# Mutating a nanobody against an Actinomycetes thioredoxin family protein

The target was a thioredoxin family protein from Actinomycetes: MRVQLLVIEDCPNSAVASNRLEAAFKLLGIDGASVVHRVMKTSADVLGTEFAGSPTITVDGLDLFPSTPTEELTCRVYSTPLGLQGAPTVEQLAAAFTARGLRKR

The starting nanobody, numbered sequentially along its chain: QVQLQESGGGLVQAGGSLRLSCTTSGFTSNSIGISWFRQAPGEEREFVGEITLFNGGTRYADSVKGRFTISRDNAKNTFYLQMNSLKTEDTAVYYCARGKGNYYGSTKASSYDPWGQGTQVTVSS

Predicted starting complex, target first:
């Protein structure tokens, strides 16, 4: 399993997303998972990815929260039960990983 | 139905100030924000700045940073563009527009819908 965090420097929330990913792994008992951080600096950097605004979280190259990819270096909004946020909640991340069959045996 | 209406345009001398208003209706708690654009004759619409509703953040084009400020009056569903130290090159029709989709920070006019009808700002030398 390969988890990537696709971000741009001009958008907030990369640290929030990273921290929430770690918390979600802890909830699911997923030990030793690593997250590859990718900083997108040009439109060419996003080509061939599922980048859909910063932050985008991919698992094996697929957006964990499916959306329309963009070539624009722009910021992303997530709809959460608590309203709009700049990253998914820990609970949303855990549910999304569970839906993809990612759990401790 | 989301609607936006600009007002407050007019004639002003270079170095002067002007405040534009964008009155909105139909925005919800899930509305992301609004942006100001401007269009001079024969040119495409140019990004001026954006205010994001869910976090209150603002962004500005380099050409207006330090001179223009975007703010909101929540009680009136009204957004403002305060324009200071105006230059003749600021002459344009100014529009406010709502961002589409799950993005903010876009400078592309195609990322916005709907738009207001515009208000003319003319800066004389």
């Amino acid at each position: 399993m390969r988890v990537q965090l696709l971000v741009i420097e001009d958008c907030p929330n990369s640290a929030v997303a990273s921290n929430r990913l770690e918390a979600a792994f802890k909830l699911l008992g997923i030990d030793g998972a690593s997250v590859v951080h990718r900083v997108m600096k040009t439109s060419a950097d996003v080509l061939g990815t599922e980048f859909a605004g910063s932050p985008t979280i991919t698992v094996d190259g697929l957006d964990l929260f499916p959306s329309t990819p963009t070539e624009e270096l722009t910021c992303r909004v997530y709809s959460t039960p608590l309203g709009l946020q700049g990253a998914p909640t820990v609970e949303q991340l855990a549910a999304a990983f569970t839906a993809r069959g990612l759990r401790k045996r | 139905q989301v609607q936006l209406q600009e007002s407050g345009g007019g004639l002003v001398q270079a170095g002067g100030s002007l405040r534009l208003s964008c009155t909105t209706s139909g925005f919800t708690s899930n509305s992301i924000g609004i942006s100001w654009f401007r269009q001079a004759p024969g040119e495409e619409r140019e990004f001026v700045g954006e205010i994001t509703l869910f976090n209150g953040g603002t962004r500005y084009a380099d050409s207006v940073k330090g001179r223009f400020t975007i703010s909101r009056d929540n009680a009136k569903n009204t957004f403002y563009l305060q324009m200071n130290s105006l230059k003749t090159e600021d002459t344009a029709v100014y529009y406010c527009a709502r961002g589409k989709g799950n993005y903010y920070g876009s400078t592309k006019a195609s990322s916005y819908d709907p738009w207001g009808q515009g208000t003319q700002v003319t800066v004389s030398s």

All structures and changes in binding were predicted, and none was measured.

## Round 1: I32T and T52F

In simulations, the I32T/T52F variant was predicted to bind less favorably than the starting design. Ile32 in CDR1 had rested against the target's Val77, while Thr52 in CDR2 had no lasting contact. The variant could not be placed reliably, leaving the cause unclear.

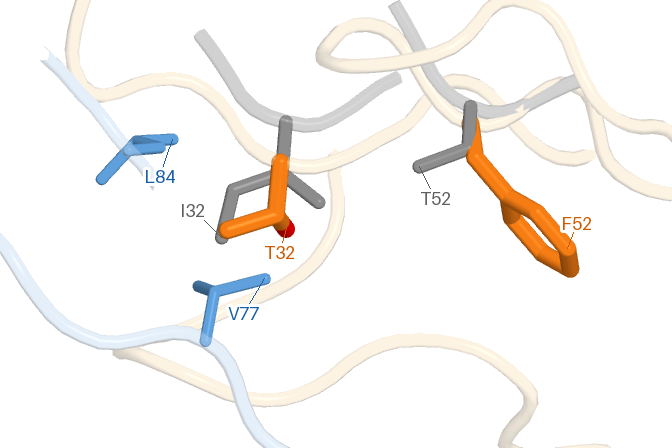
I32T and T52F, with old side chains gray, new ones orange and target residues Val77 and Leu84 blue. These views use one predicted model apiece and draw its polar contacts as dashes; the description keeps to bonds found in a majority of the models.

## Round 2: Y103I and K108S

Swapped into the starting design, Y103I and K108S impaired predicted binding. In CDR3, Tyr103 had covered the target's Ala52, Gly53, Thr70 and Thr74 and hydrogen-bonded to its Thr68 backbone, while Lys108 lay against target Glu72. No dependable pose emerged, but the smaller side chains probably covered less surface.

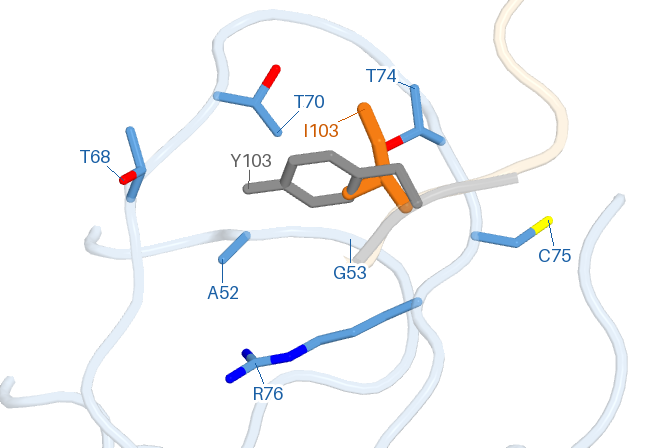
Y103I beside target Ala52, Gly53, Thr70 and Thr74.

## Round 3: F54L and Y104L

The computed outcome of F54L with Y104L was strongly negative. Phe54 in CDR2 had contacted the target's Val77, Leu84 and Gln85, and Tyr104 in CDR3 had lain along its Cys75, Arg76 and Val77. The binding mode became uncertain, perhaps because leucine lacks a broad, flat face.

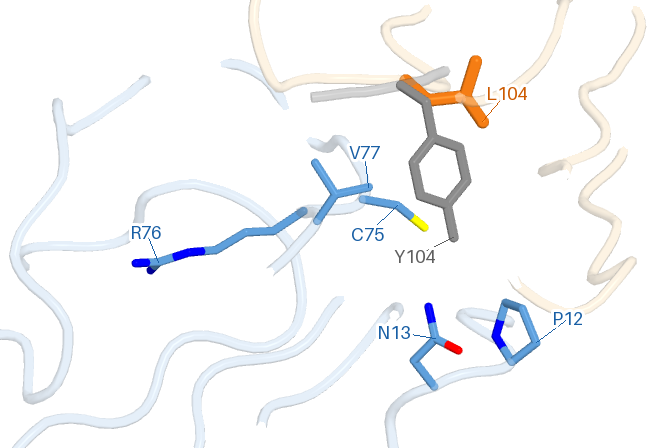
Y104L beside target Cys75, Arg76 and Val77.

## Round 4: Y104W and A109V

The Y104W/A109V variant was predicted to bind far better and became the current lead. Trp104 kept the main-chain hydrogen bonds to target Thr74 and Cys75 and the packing against Cys75 and Val77, but traded Arg76 for Pro12. Elsewhere in the nanobody, Arg59 gained a salt bridge to target Asp10, and Phe54 reached target Gly86.

CDR3 position 109 made no stable contact before or after. The larger indole, well suited to lying against a proline ring, was therefore the likelier contributor, though it was never tested alone.

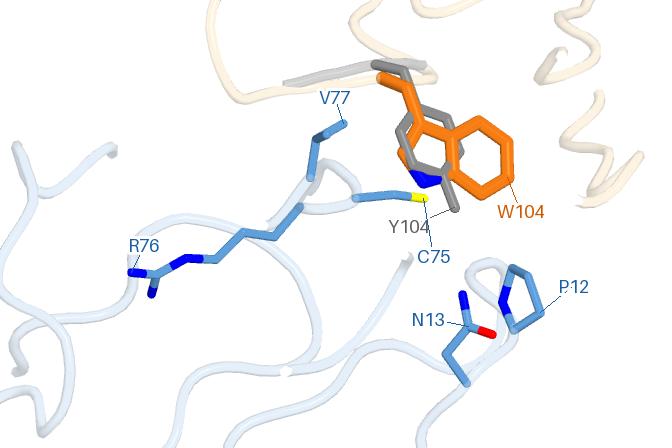
Y104W among target Pro12, Cys75, Arg76 and Val77.

## Round 5: S31T, N102D and W104R

Relative to the current lead, S31T, N102D and W104R sharply lowered predicted affinity. Ser31 in CDR1 had only grazed target Leu84, and Asn102 in CDR3 had paired backbones with target Val77. The variant found no convincing pose, and new charges may have suited this largely nonpolar patch poorly.

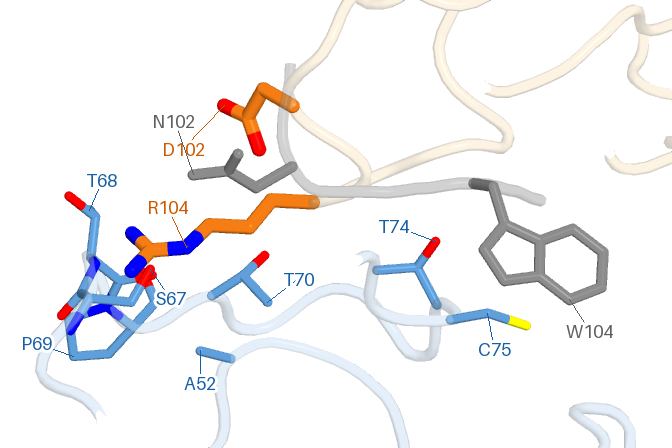
W104R and N102D, overlaid on the earlier pose, near target Ser67, Thr74 and Cys75.

## Round 6: R59T and S106R

The R59T/S106R variant was modelled as binding much less favorably. Arg59 in CDR2 had engaged the target's Asp10, Cys11 and Leu73 backbone, while Ser106 in CDR3 had hydrogen-bonded to its Glu72 and Thr74. Threonine may have been too short and arginine too bulky, although the model was too uncertain to tell.

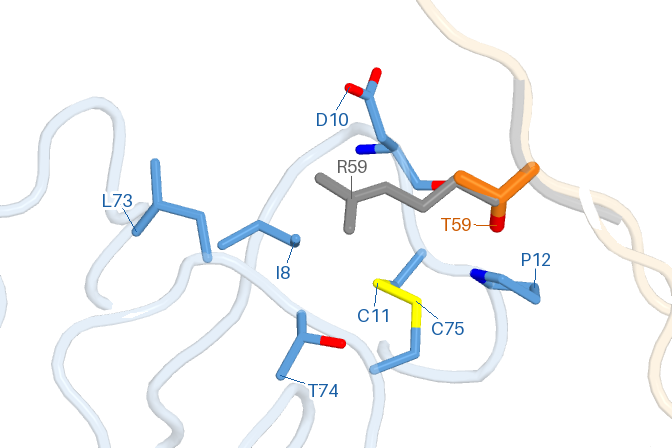
R59T, overlaid on the earlier pose, near target Asp10, Cys11 and Leu73.

## Round 7: N102Q and W104Y

Introducing N102Q and W104Y severely impaired modelled binding. Gln102 kept the backbone bond to target Val77 and added a hydrogen bond to Ser67. Tyr104 went back from target Pro12 to Arg76, and the nanobody's Arg59 lost its packing on target Asp10 and its bond to Leu73. This partial reversal of round 4 strengthened the case for tryptophan.

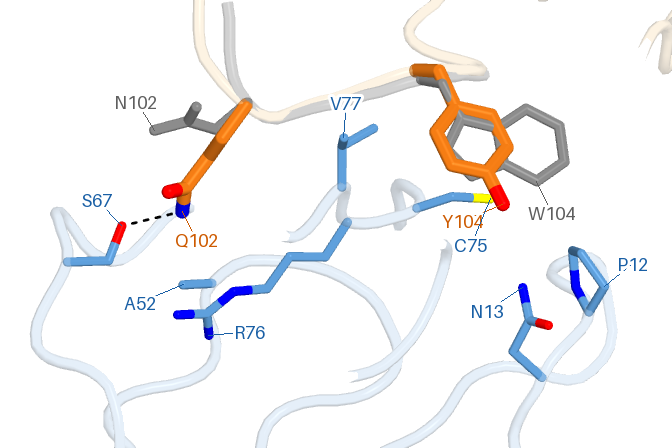
W104Y and N102Q with target Pro12, Ser67, Arg76 and Val77.

## Round 8: F54T and Y103F

For F54T with Y103F, the computed result was strongly unfavorable. Threonine removed a ring that had spanned target Val77 and Leu84 through Gly86, while phenylalanine removed the hydroxyl suited to bonding target Thr68. Without a trustworthy pose, neither loss could be singled out.

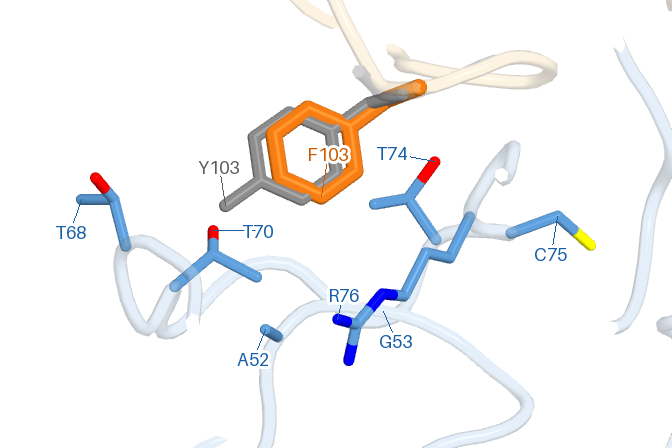
Y103F near target Ala52, Thr68 and Thr74.

## Round 9: I32T, T52F and S111N

The I32T/T52F/S111N variant was predicted to bind better and became the current lead. Thr32 still touched target Val77. Phe52 settled onto target Val77, Gln85 and Gly86, taking over part of the footprint of its neighbor Phe54, and Asn111 in CDR3 brushed target Glu72. The first two mutations had fared worse in round 1, so their effect apparently depended on Asn111 or the round 4 mutations.

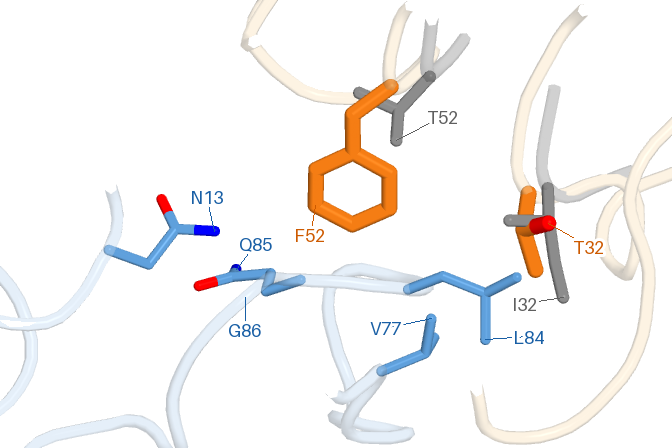
T52F and I32T beside target Val77, Gln85 and Gly86.

## Round 10: N30W and F54L

Against the new baseline, N30W and F54L greatly lowered predicted affinity. Asn30 in CDR1 had skimmed target Leu84, and Phe54 had still covered Leu84 and Gln85. The complex was poorly defined, but as in rounds 3 and 8, losing the ring at 54 was a plausible cause.

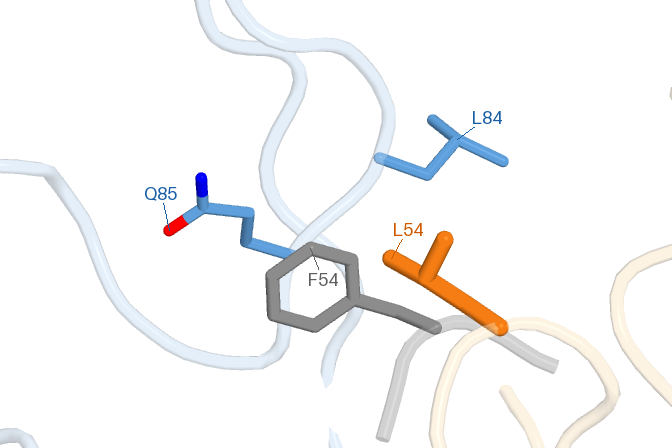
F54L beside target Leu84 and Gln85.

## Round 11: N55T and Y103L

In simulations, the N55T/Y103L variant was predicted to bind less favorably than the current lead. Thr55 in CDR2 lost asparagine's hydrogen bond to target Asn13, and Leu103 retained only target Thr74 from tyrosine's broad footprint. New hydrogen bonds to Thr74 from the nanobody's Arg59 and Gly105 apparently did not compensate.

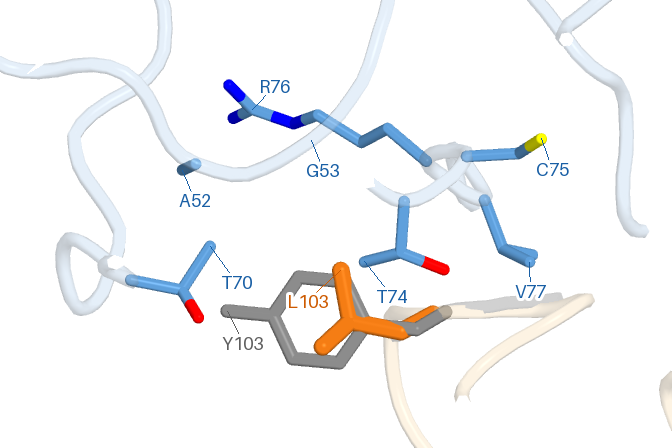
Y103L near target Ala52, Gly53, Thr70 and Thr74.

## Round 12: N30R, S31R and F52I

Placed in the current lead, N30R, S31R and F52I badly impaired predicted binding. Long cationic side chains replaced small ones at the edge of target Leu84, and the ring over target Val77, Gln85 and Gly86 was removed. Either change could have hurt, and no reliable structure distinguished them.

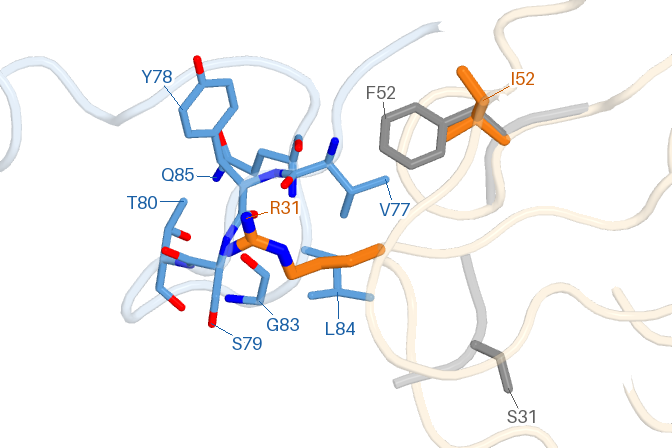
F52I and S31R, overlaid on the earlier pose, near target Val77, Leu84 and Gln85.

## Round 13: T58S and Y103G

The computed effect of T58S with Y103G was strongly negative. Thr58 in CDR2 had scarcely reached target Asp10, so suspicion fell on Gly103, which removed a well-packed ring and probably loosened CDR3. The variant's placement remained unresolved.

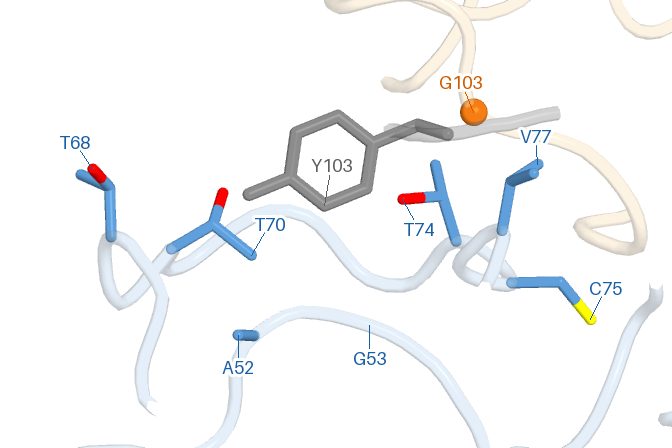
Y103G near target Ala52, Gly53, Thr70 and Thr74.

## Round 14: R59L, Y103H and S106K

The R59L/Y103H/S106K variant was predicted to bind far worse. Leu59 touched target Asp10 but could not form a salt bridge. His103 engaged only target Ala52, and Lys106 lost serine's hydrogen bonds, merely grazing target Glu72 despite their opposite charges. All three losses may have contributed.

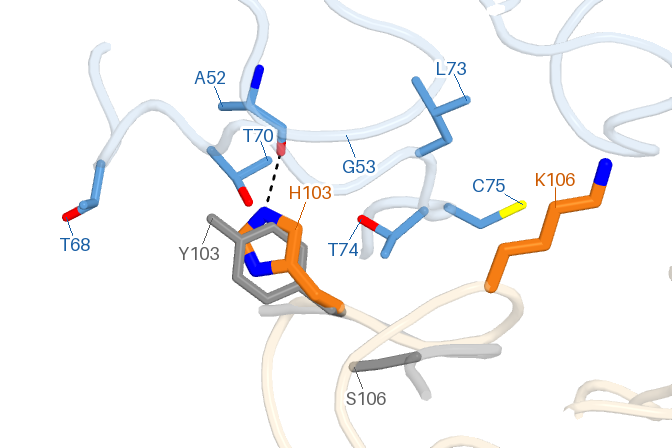
Y103H and S106K with target Ala52, Leu73 and Thr74.

## Round 15: N102L and S106Y

Compared with the current lead, N102L and S106Y lowered expected affinity steeply. Leu102 preserved the backbone bond to target Val77 and added packing there. Tyr106, however, gave up the bonds to target Glu72 and Thr74 for a glancing contact with Leu73, suggesting that this site preferred a small polar residue.

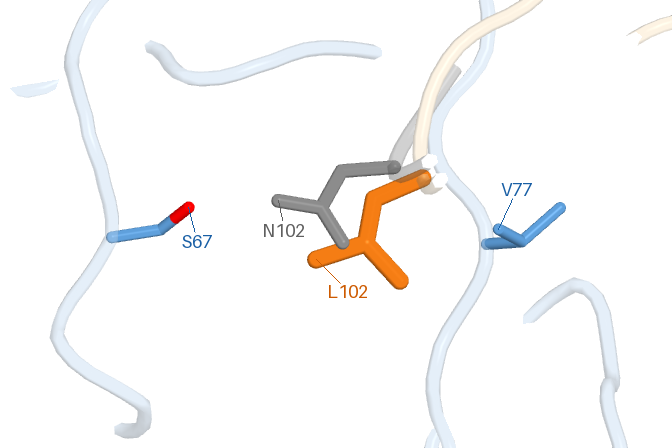
N102L beside target Ser67 and Val77.

## Round 16: T32I, W104Y and V109L

The T32I/W104Y/V109L variant was modelled as binding far less favorably. It gave no credible pose, but Ile32 had been compatible with target Val77 earlier, and Val109 had no persistent contact. Losing the indole against target Pro12 was the simplest reading.

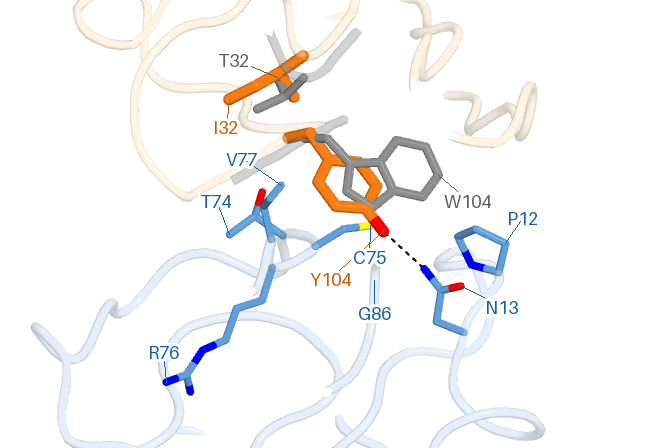
W104Y and T32I with target Pro12, Cys75 and Val77.

## Round 17: T32I, F52T and V109P

Swapping in T32I, F52T and V109P left predicted binding about the same, and the current lead was kept. Ile32 touched target Val77, while Thr52 and Pro109 made no stable contact. The nanobody's Phe54 reclaimed target Val77 and Gly86, suggesting that either CDR2 ring could cover this patch.

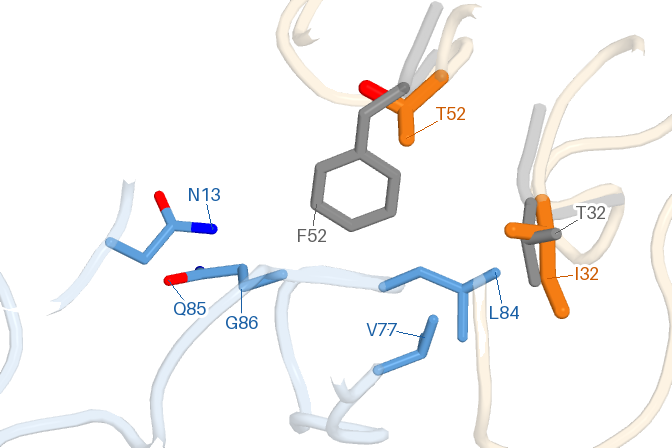
F52T and T32I beside target Val77, Gln85 and Gly86.

## Round 18: R59K and Y103F

The computed outcome of R59K with Y103F was positive, and both were carried forward. Phe103 kept tyrosine's packing without the bond to target Thr68, which pointed to F54T as the likelier problem in round 8. Lys59 lost the salt bridge and the bond to target Leu73, lying instead along Asp10, Cys11 and Cys75. That packing may have helped, but the contacts did not clearly explain the gain.

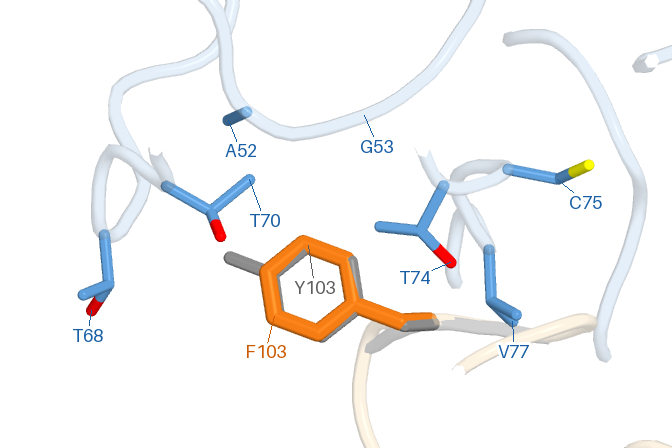
Y103F with target Ala52, Gly53, Thr68, Thr70 and Thr74.

## The final design and what the target wants

The best design came from round 18: QVQLQESGGGLVQAGGSLRLSCTTSGFTSNSTGISWFRQAPGEEREFVGEIFLFNGGTKYADSVKGRFTISRDNAKNTFYLQMNSLKTEDTAVYYCARGKGNFWGSTKVSNYDPWGQGTQVTVSS

It carried I32T, T52F, R59K, Y103F, Y104W, A109V and S111N. It was predicted to bind far better than the start, with a confidently modelled interface.

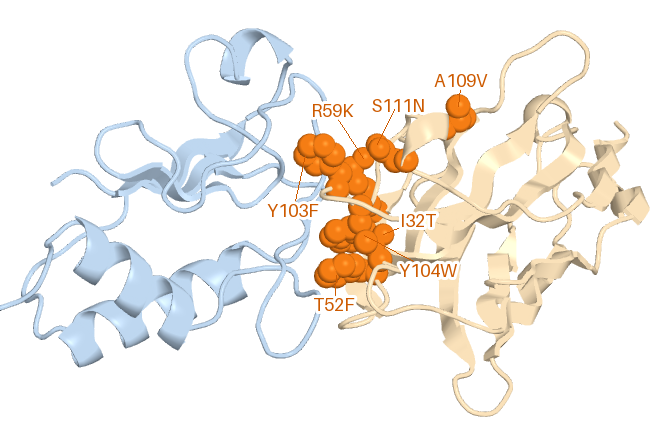
The final complex, with the target pale blue, the nanobody pale orange and the mutated side chains as orange spheres.

The predictions favored aromatic side chains on the target's loops, around a CDR3 backbone hydrogen-bonded to target Thr74, Cys75 and Val77. The preferred residues were tryptophan at 104 against target Pro12, phenylalanine or tyrosine at 103 over target Ala52, Gly53, Thr70 and Thr74, and phenylalanine at 54 on target Leu84 and Gln85. A further ring at 52 appeared optional.

Around that core, they favored a small hydrogen-bonding serine at 106 facing target Glu72, lysine or arginine at 59 near target Asp10, and possibly asparagine at 55 for target Asn13. Nanobody positions 32 and 109 seemed more tolerant.

The changes to avoid were nonaromatic residues at 54, 103 or 104, a return to tyrosine at 104, bulk at 106 and shorter uncharged residues at 59. Because every round combined mutations, each of these preferences remained an inference.